# Nanobody edits at the interface with a GIY-YIG domain-containing protein

The target is a GIY-YIG domain-containing protein from Opitutae.

Target sequence: MYFVYILVCAVTGRSYVGHTDHLIRRYRLHCEGGTRTTREKLLQPYVAHWELFPSRAAAMHRERYFKAGSGHRVRQDIVAASRHAFGPLG

Starting nanobody, numbered sequentially along the chain: QVQLVESGGGLVQAGGSLRLSCAASGFTSIIKQMGWYRQAPGKEREFVAAIIVVDDGPYYADSVKGRFTISRDNAKNTVYLQMNSLKPEDTAVYYCAVAAPRPGDPVLPEFYWGQGTQVTVSS

Co-folded model of the target and the binder:
């Protein structure tokens, strides 16, 4: 099984889309600054969303959808809902 | 007490159609995905179709594209599989599958499975 996931910076609301076969391990790597994107753009990320797929190819296809213009509105709605659920940021 | 109740299986001639349904109840977490897997005797369970709840995006195995259609009724937490142009190789037990966060952990997925419904396609 493969995850497609969306991380959000709790402070800025910036988001990152990725895929992995192990969500918790990949999330921990992002939190530790082990990816270029989280070192540069997503300090203190949280997992706003995940989906599961039976193959890496399907997960990669869905990842491209969220990164492209066709999936941008769905991604933005997910991010906005996640920020509402976590409440105001201090 | 999560429950998945399947119906609609049976015996049908090749080229025929069946409609499976699966009603989900007892979930305390928001359901993320609903779908169908199948298992023929002596074979591994394989993915058939799923619908992603956030945007109702359907996803199909290559072997069923163009013949099967997945849909859901959000008000009833029910997923459907319309199976057209059935072939003998579609013969299997079909399992409803639901993915949702494990209670108390929003990032840890849990799969829930129905008891299965037999689909038999005769040549």
């Amino acid at each position: 099984m493969y995850f497609v996931y969306i991380l959000v910076c709790a402070v800025t609301g910036r988001s990152y889309v990725g895929h992995t076969d192990h969500l918790i391990r990949r999330y921990r790597l992002h939190c530790e600054g082990g990816t270029r994107t989280t070192r540069e753009k997503l300090l203190q990320p949280y997992v706003a969303h995940w989906e599961l797929f039976p193959s890496r190819a399907a997960a990669m296809h869905r990842e491209r959808y969220f990164k492209a213009g066709s999936g941008h509105r769905v991604r933005q709605d997910i991010v906005a809902a996640s920020r509402h659920a976590f409440g105001p940021l201090g | 007490q999560v429950q998945l109740v399947e119906s609609g299986g049976g015996l049908v001639q090749a080229g025929g159609s069946l409609r499976l349904s699966c009603a989900a109840s007892g979930f305390t977490s928001i359901i993320k995905q609903m779908g169908w897997y199948r298992q023929a005797p002596g074979k591994e369970r394989e993915f058939v179709a799923a619908i992603i709840v956030v945007d109702d995006g359907p996803y199909y195995a290559d072997s069923v594209k163009g013949r099967f259609t997945i849909s859901r009724d959000n008000a009833k937490n029910t997923v459907y599989l319309q199976m057209n142009s059935l072939k003998p190789e579609d013969t299997a037990v079909y399992y409803c599958a639901v993915a949702a966060p494990r209670p108390g952990d929003p990032v840890l997925p849990e799969f829930y499975w129905g008891q299965g419904t037999q689909v038999t396609v005769s040549s």

All structures and effects on binding described here are computed predictions, not measurements.

## CDR3 at the Val47–Trp50 strand and CDR2 at Arg62

The P106Y edit in CDR3 is predicted to improve binding over the starting design. The binder's Pro106 makes a backbone hydrogen bond to target Trp50. Tyr106 keeps that bond, rests against target Val47 and Trp50, and hydrogen-bonds to the backbone of Ala48, while binder Lys32 gains a bond to the Trp50 backbone. The gain probably comes from fuller coverage of this strand, which suits a side chain with both a ring and a hydroxyl. The mutant becomes the reference, the best design so far, on which the next edit is made.

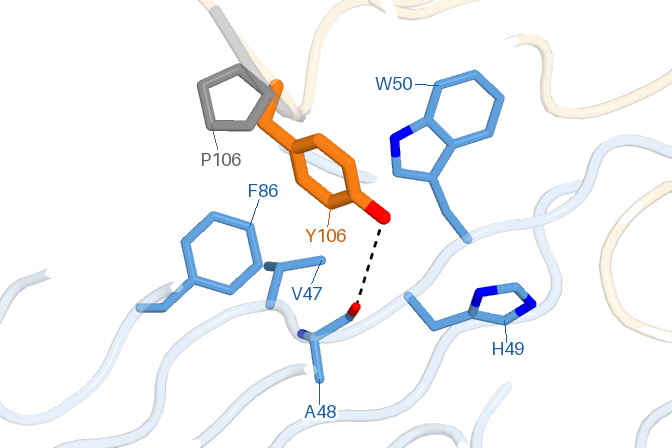
P106Y beside target Val47, Ala48, His49, Trp50 and Phe86, with the old side chain in gray, the new one in orange and target residues in blue. Throughout, dashed lines are the polar contacts of just the one model drawn; some don't hold up in repeat predictions, and the text doesn't count them.

G57S, in CDR2, is also predicted to improve binding. Gly57 has no stable contact with the target, whereas Ser57 hydrogen-bonds to target Arg62, a helix residue that already forms a salt bridge with binder Asp55. A small polar partner for this arginine plausibly explains the gain. CDR3 adjusts as well: Tyr106 shifts its hydrogen bond from the backbone of target Ala48 to that of Val47 and stops leaning on Trp50, and binder Val107 loses contact with target Ile24. The edit is carried forward.

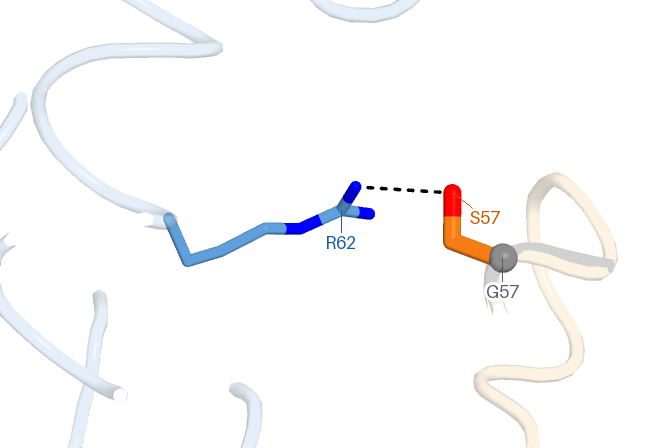
G57S with target Arg62.

## CDR3 around Trp50

With A100L, predicted binding is essentially unchanged. Binder Ala100 only grazes target Trp50, and the larger leucine does no more, so the added hydrophobic bulk appears to find no surface to cover. Binder Phe111 loses its contact with target Met1 at no evident cost. The reference keeps Ala100.

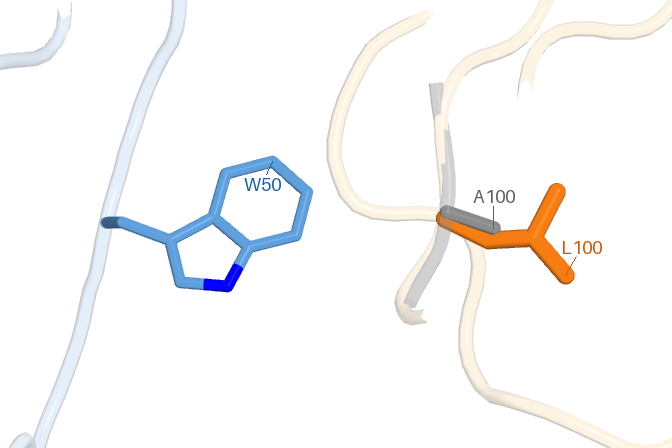
A100L with target Trp50.

The P109I edit is predicted to impair binding. Binder Pro109 lies against target Phe3, Trp50 and Leu52, and isoleucine retains only Phe3 and Trp50. Binder Ala99 and Tyr106 gain some packing along the strand, but hydrogen bonds disappear from binder Lys32, Asp55 and Tyr106 to target Trp50, Tyr65 and Val47, respectively. Such widespread changes suggest that the rigid proline helps set how the nanobody sits, a role that a hydrophobic replacement need not fill. The edit is dropped.

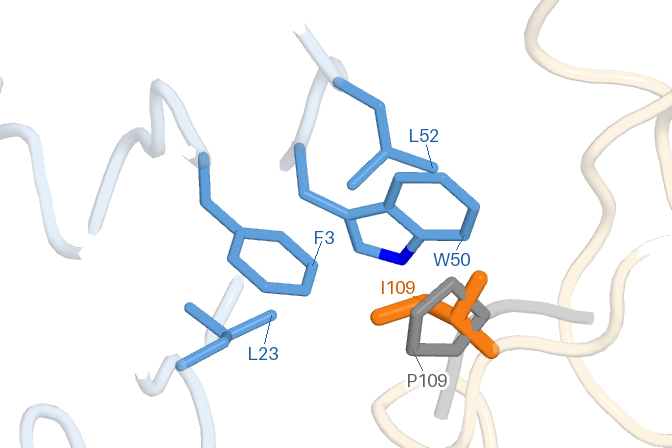
P109I among target Phe3, Leu23, Trp50 and Leu52.

## CDR1 and CDR2 along His49–Ala58

In CDR2, I52Y is predicted to improve binding. Binder Ile52 touches target Glu51, Phe53 and Arg62. Tyrosine keeps Glu51 and Phe53, gives up Arg62 and adds a hydrogen bond to the backbone of target Leu52. As at position 106, the likely advantage is a side chain that can both cover the strand and bond to its main chain.

Nearby, binder Val54 gains contact with target Val74, and binder Tyr59 with target Ala58. The mutant comes out ahead even though binder Lys32 and Tyr59 lose hydrogen bonds to the target backbone, binder Gln33 loses contact with target Glu51, and binder Asp55 now lies close to that similarly charged glutamate. It becomes the reference.

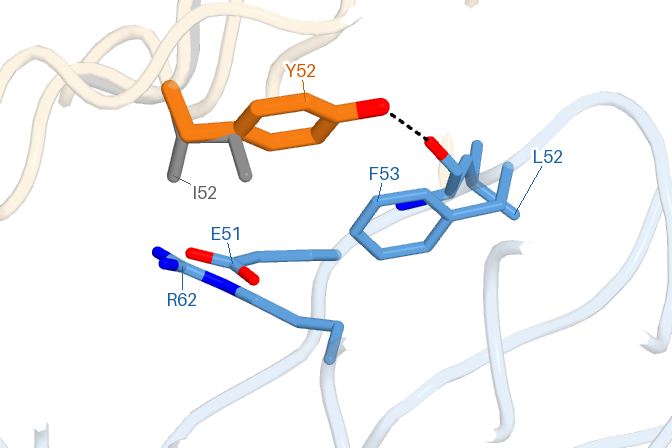
I52Y with target Glu51, Leu52, Phe53 and Arg62.

The CDR1 edit K32F is predicted to improve binding further. Lys32 hydrogen-bonds to target His49 and lies against Trp50. Phenylalanine cannot make that bond but packs against both residues, which suggests that this aromatic patch is better served by a ring than by a flexible, charged chain. In CDR3, Ala99, Tyr106 and Val107 gain contacts with target Trp50, Ala48 and Leu23, respectively. Binder Phe111 parts from target Met1 and binder Pro109 from target Leu52, so neither contact appears essential. Phe32 joins the reference.

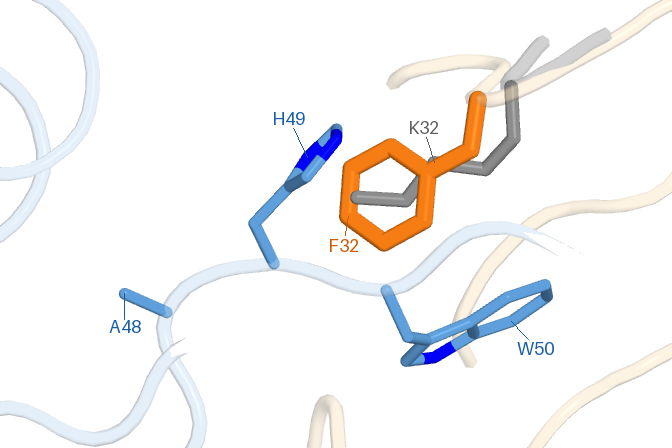
K32F with target Ala48, His49 and Trp50.

Y59F makes no appreciable difference to predicted binding. Either ring at this CDR2 position sits against target Pro54 and Ala58. The hydroxyl therefore seems dispensable, consistent with Tyr59 having already lost its hydrogen bond to the target when Tyr52 was introduced. The reference retains Tyr59.

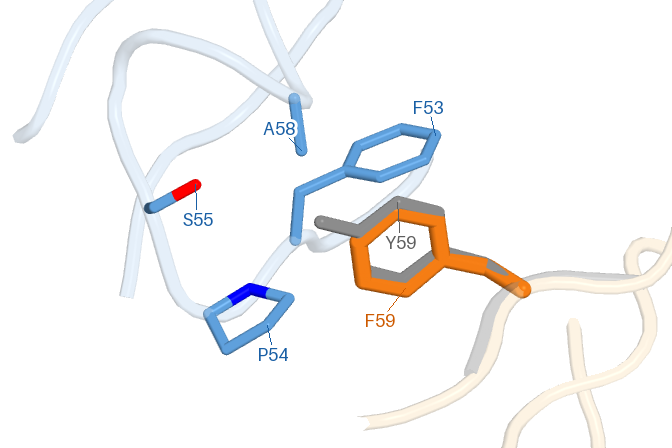
Y59F with target Phe53, Pro54, Ser55 and Ala58.

Q33L, in CDR1, is predicted to impair binding severely. Binder Gln33 touches target Leu52 and hydrogen-bonds to its backbone. Leucine is similar in size but lacks the amide, and it may leave a backbone polar group covered without a partner. The mutant cannot be placed reliably on the target, so this explanation rests on the glutamine's contacts alone. Gln33 stays.

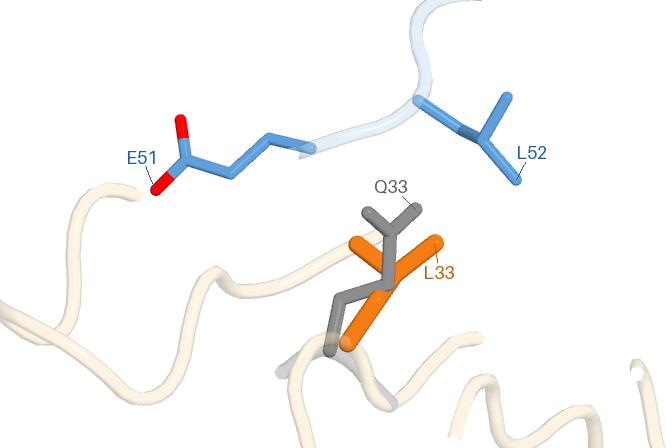
Q33L laid onto the earlier design's pose, with target Glu51 and Leu52.

## CDR3 near Val47, Trp50 and Phe86

The A100Q mutant is predicted to bind about as well as the reference. Glutamine, like alanine, makes only marginal contact with target Trp50. Neither a polar nor a hydrophobic extension at position 100 finds a new partner, and the edit is not kept.

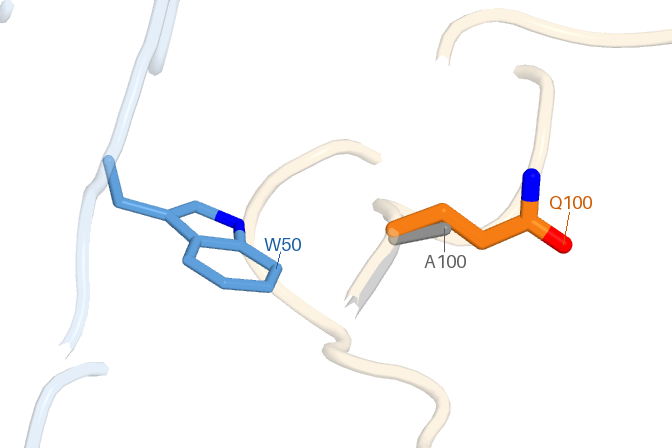
A100Q with target Trp50.

At the neighbouring position, P101Y is predicted to impair binding greatly. Binder Pro101 rests against target Trp50, whereas the tyrosine mutant has no dependable bound arrangement from which to read contacts. The large ring may not fit, or the loop may need proline's constraint on its backbone. The reference is unchanged.

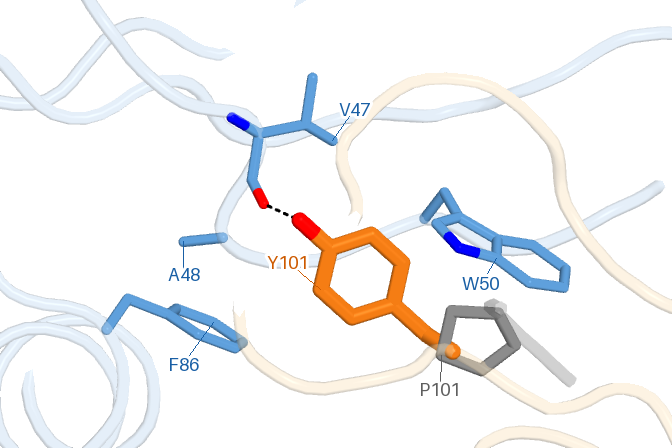
P101Y with target Val47, Ala48, Trp50 and Phe86.

A large impairment of binding is also predicted for P101W. Tryptophan keeps proline's contact with target Trp50 and extends to Ala48 and Phe86. However, binder Tyr106 loses its own contacts with Ala48 and Phe86, along with its backbone hydrogen bond to Trp50. The new ring appears to compete for a surface that the loop already occupies, and the edit is discarded.

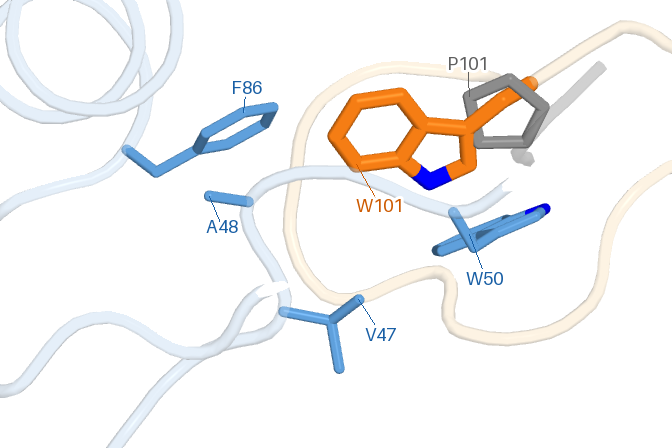
P101W with target Val47, Ala48, Trp50 and Phe86.

P101M is predicted to impair binding too, though less than the aromatic edits. Methionine touches target Val47 and Phe86 in place of Trp50, binder Ile30 also reaches Phe86, and binder Asp55 is no longer close to target Glu51. Yet binder Tyr106 again loses its Ala48 contact and its backbone bond to Trp50. A flexible chain may be easier to accommodate than a large ring, but all three replacements suggest that compact proline best preserves the loop's fit. Pro101 is retained.

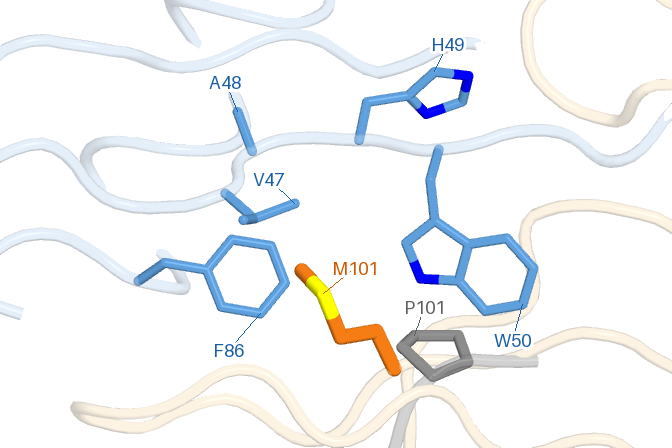
P101M with target Val47, Ala48, His49, Trp50 and Phe86.

## The Leu52 backbone and the target's helices

V107T leaves predicted binding about the same. Val107 in CDR3 contacts target Leu23, Ile24 and Tyr27 on a helix and Val47 on the strand. Threonine, similar in shape but more polar, keeps only Tyr27 and Val47. The contacts with Leu23 and Ile24 from this position thus seem to contribute little. The reference keeps valine.

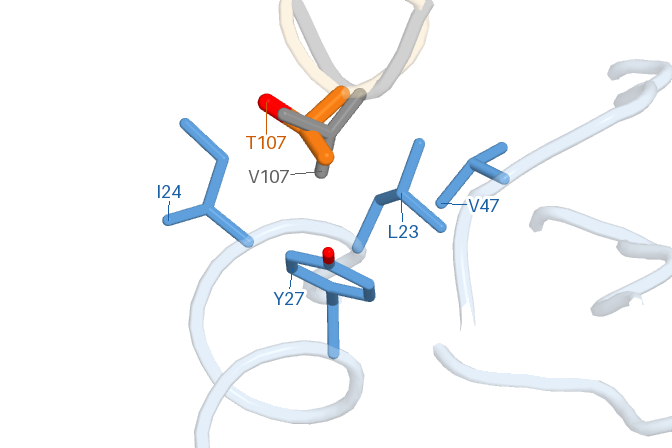
V107T with target Leu23, Ile24, Tyr27 and Val47.

The Q33W edit is predicted to impair binding sharply. Whereas binder Gln33 bonds to the backbone of target Leu52, the tryptophan mutant yields no trustworthy complex. Its bulky ring probably cannot reproduce the geometry of the amide. Together with Q33L, this points to a need for a precisely placed hydrogen bond that hydrophobic surface does not replace. The edit is rejected.

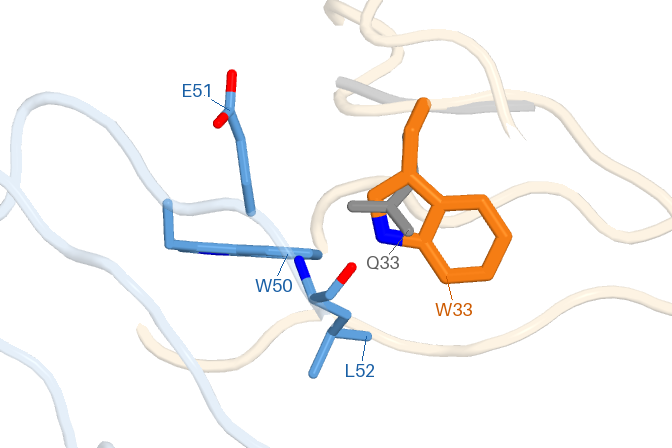
Q33W laid onto the earlier design's pose, with target Trp50, Glu51 and Leu52.

For V107W, the prediction is little change in binding. Tryptophan keeps valine's contacts with target Ile24, Tyr27 and Val47 but not Leu23, which binder Pro109 now reaches. Position 107 appears to tolerate both bulk and polarity without benefiting from either, so valine remains. Binder Pro101 also loses its contact with target Trp50 here, which suggests that its value lies more in size or loop shape than in that contact.

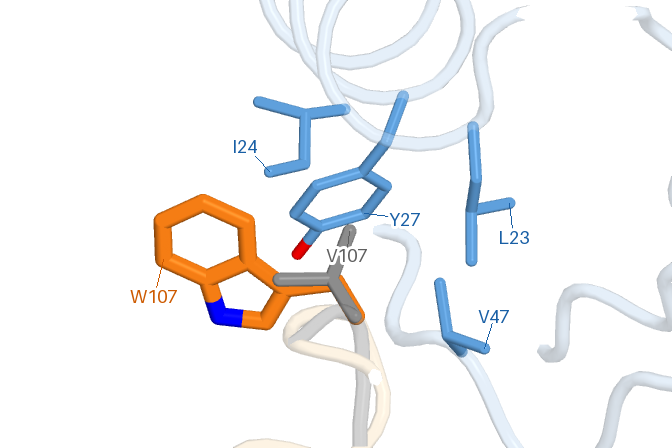
V107W with target Leu23, Ile24, Tyr27 and Val47.

D55L, in CDR2, is predicted to impair binding heavily. Binder Asp55 forms a salt bridge with target Arg62, hydrogen-bonds to Tyr65 and touches Val74, although it also lies near the negative charge of Glu51. Leucine would remove that repulsion but can make neither polar interaction, and the mutant's position on the target is uncertain. The aspartate's favorable pairings probably outweigh the nearby like charge, and the reference keeps it.

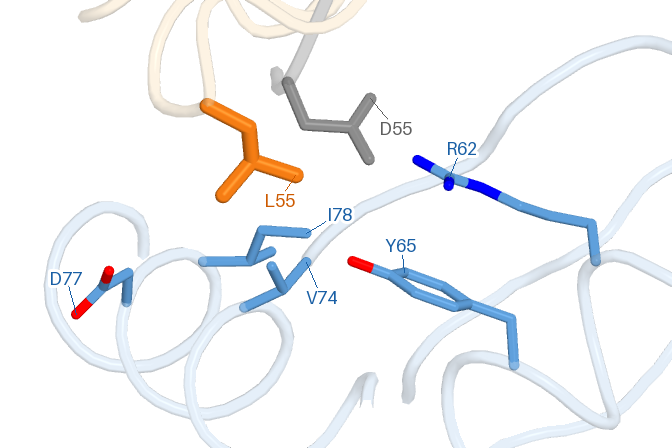
D55L with target Arg62, Tyr65, Val74, Asp77 and Ile78.

## The whole interface

The best design overall is K32F/I52Y/G57S/P106Y. Together these edits are predicted to improve binding greatly over the starting nanobody, and the interface is modelled with confidence.

Final sequence: QVQLVESGGGLVQAGGSLRLSCAASGFTSIIFQMGWYRQAPGKEREFVAAIYVVDDSPYYADSVKGRFTISRDNAKNTVYLQMNSLKPEDTAVYYCAVAAPRPGDYVLPEFYWGQGTQVTVSS

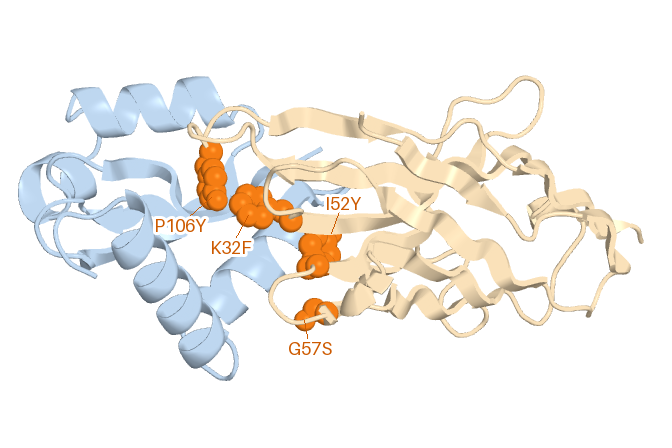
The final complex, with the target in pale blue, the binder in pale orange and the side chains that differ from the start as orange spheres.

The predictions favor a binder that covers the target's Val47–Phe53 strand and hydrogen-bonds to its backbone. Aromatic side chains suit particular sites along it: binder Phe32 against target His49 and Trp50, binder Tyr52 against target Glu51 and Phe53, and binder Tyr106 against target Val47, Ala48 and Phe86. Gln33 and Tyr52 bond to the backbone of target Leu52, and Tyr106 makes a backbone bond to target Trp50. At the target's Arg62–Tyr65 helix, the preference is for polar partners, with an acidic side chain at binder position 55 and a small hydroxyl-bearing one at 57.

The predictions also favor keeping the binder's prolines at 101 and 109, probably for the shape they give CDR3. Position 59 accepts phenylalanine or tyrosine, and positions 100 and 107 tolerate the replacements tried without gain. The changes to avoid are hydrophobic substitutes for Gln33 or Asp55, loss of either proline, and especially a large ring at 101, where it can take the surface that Tyr106 already covers.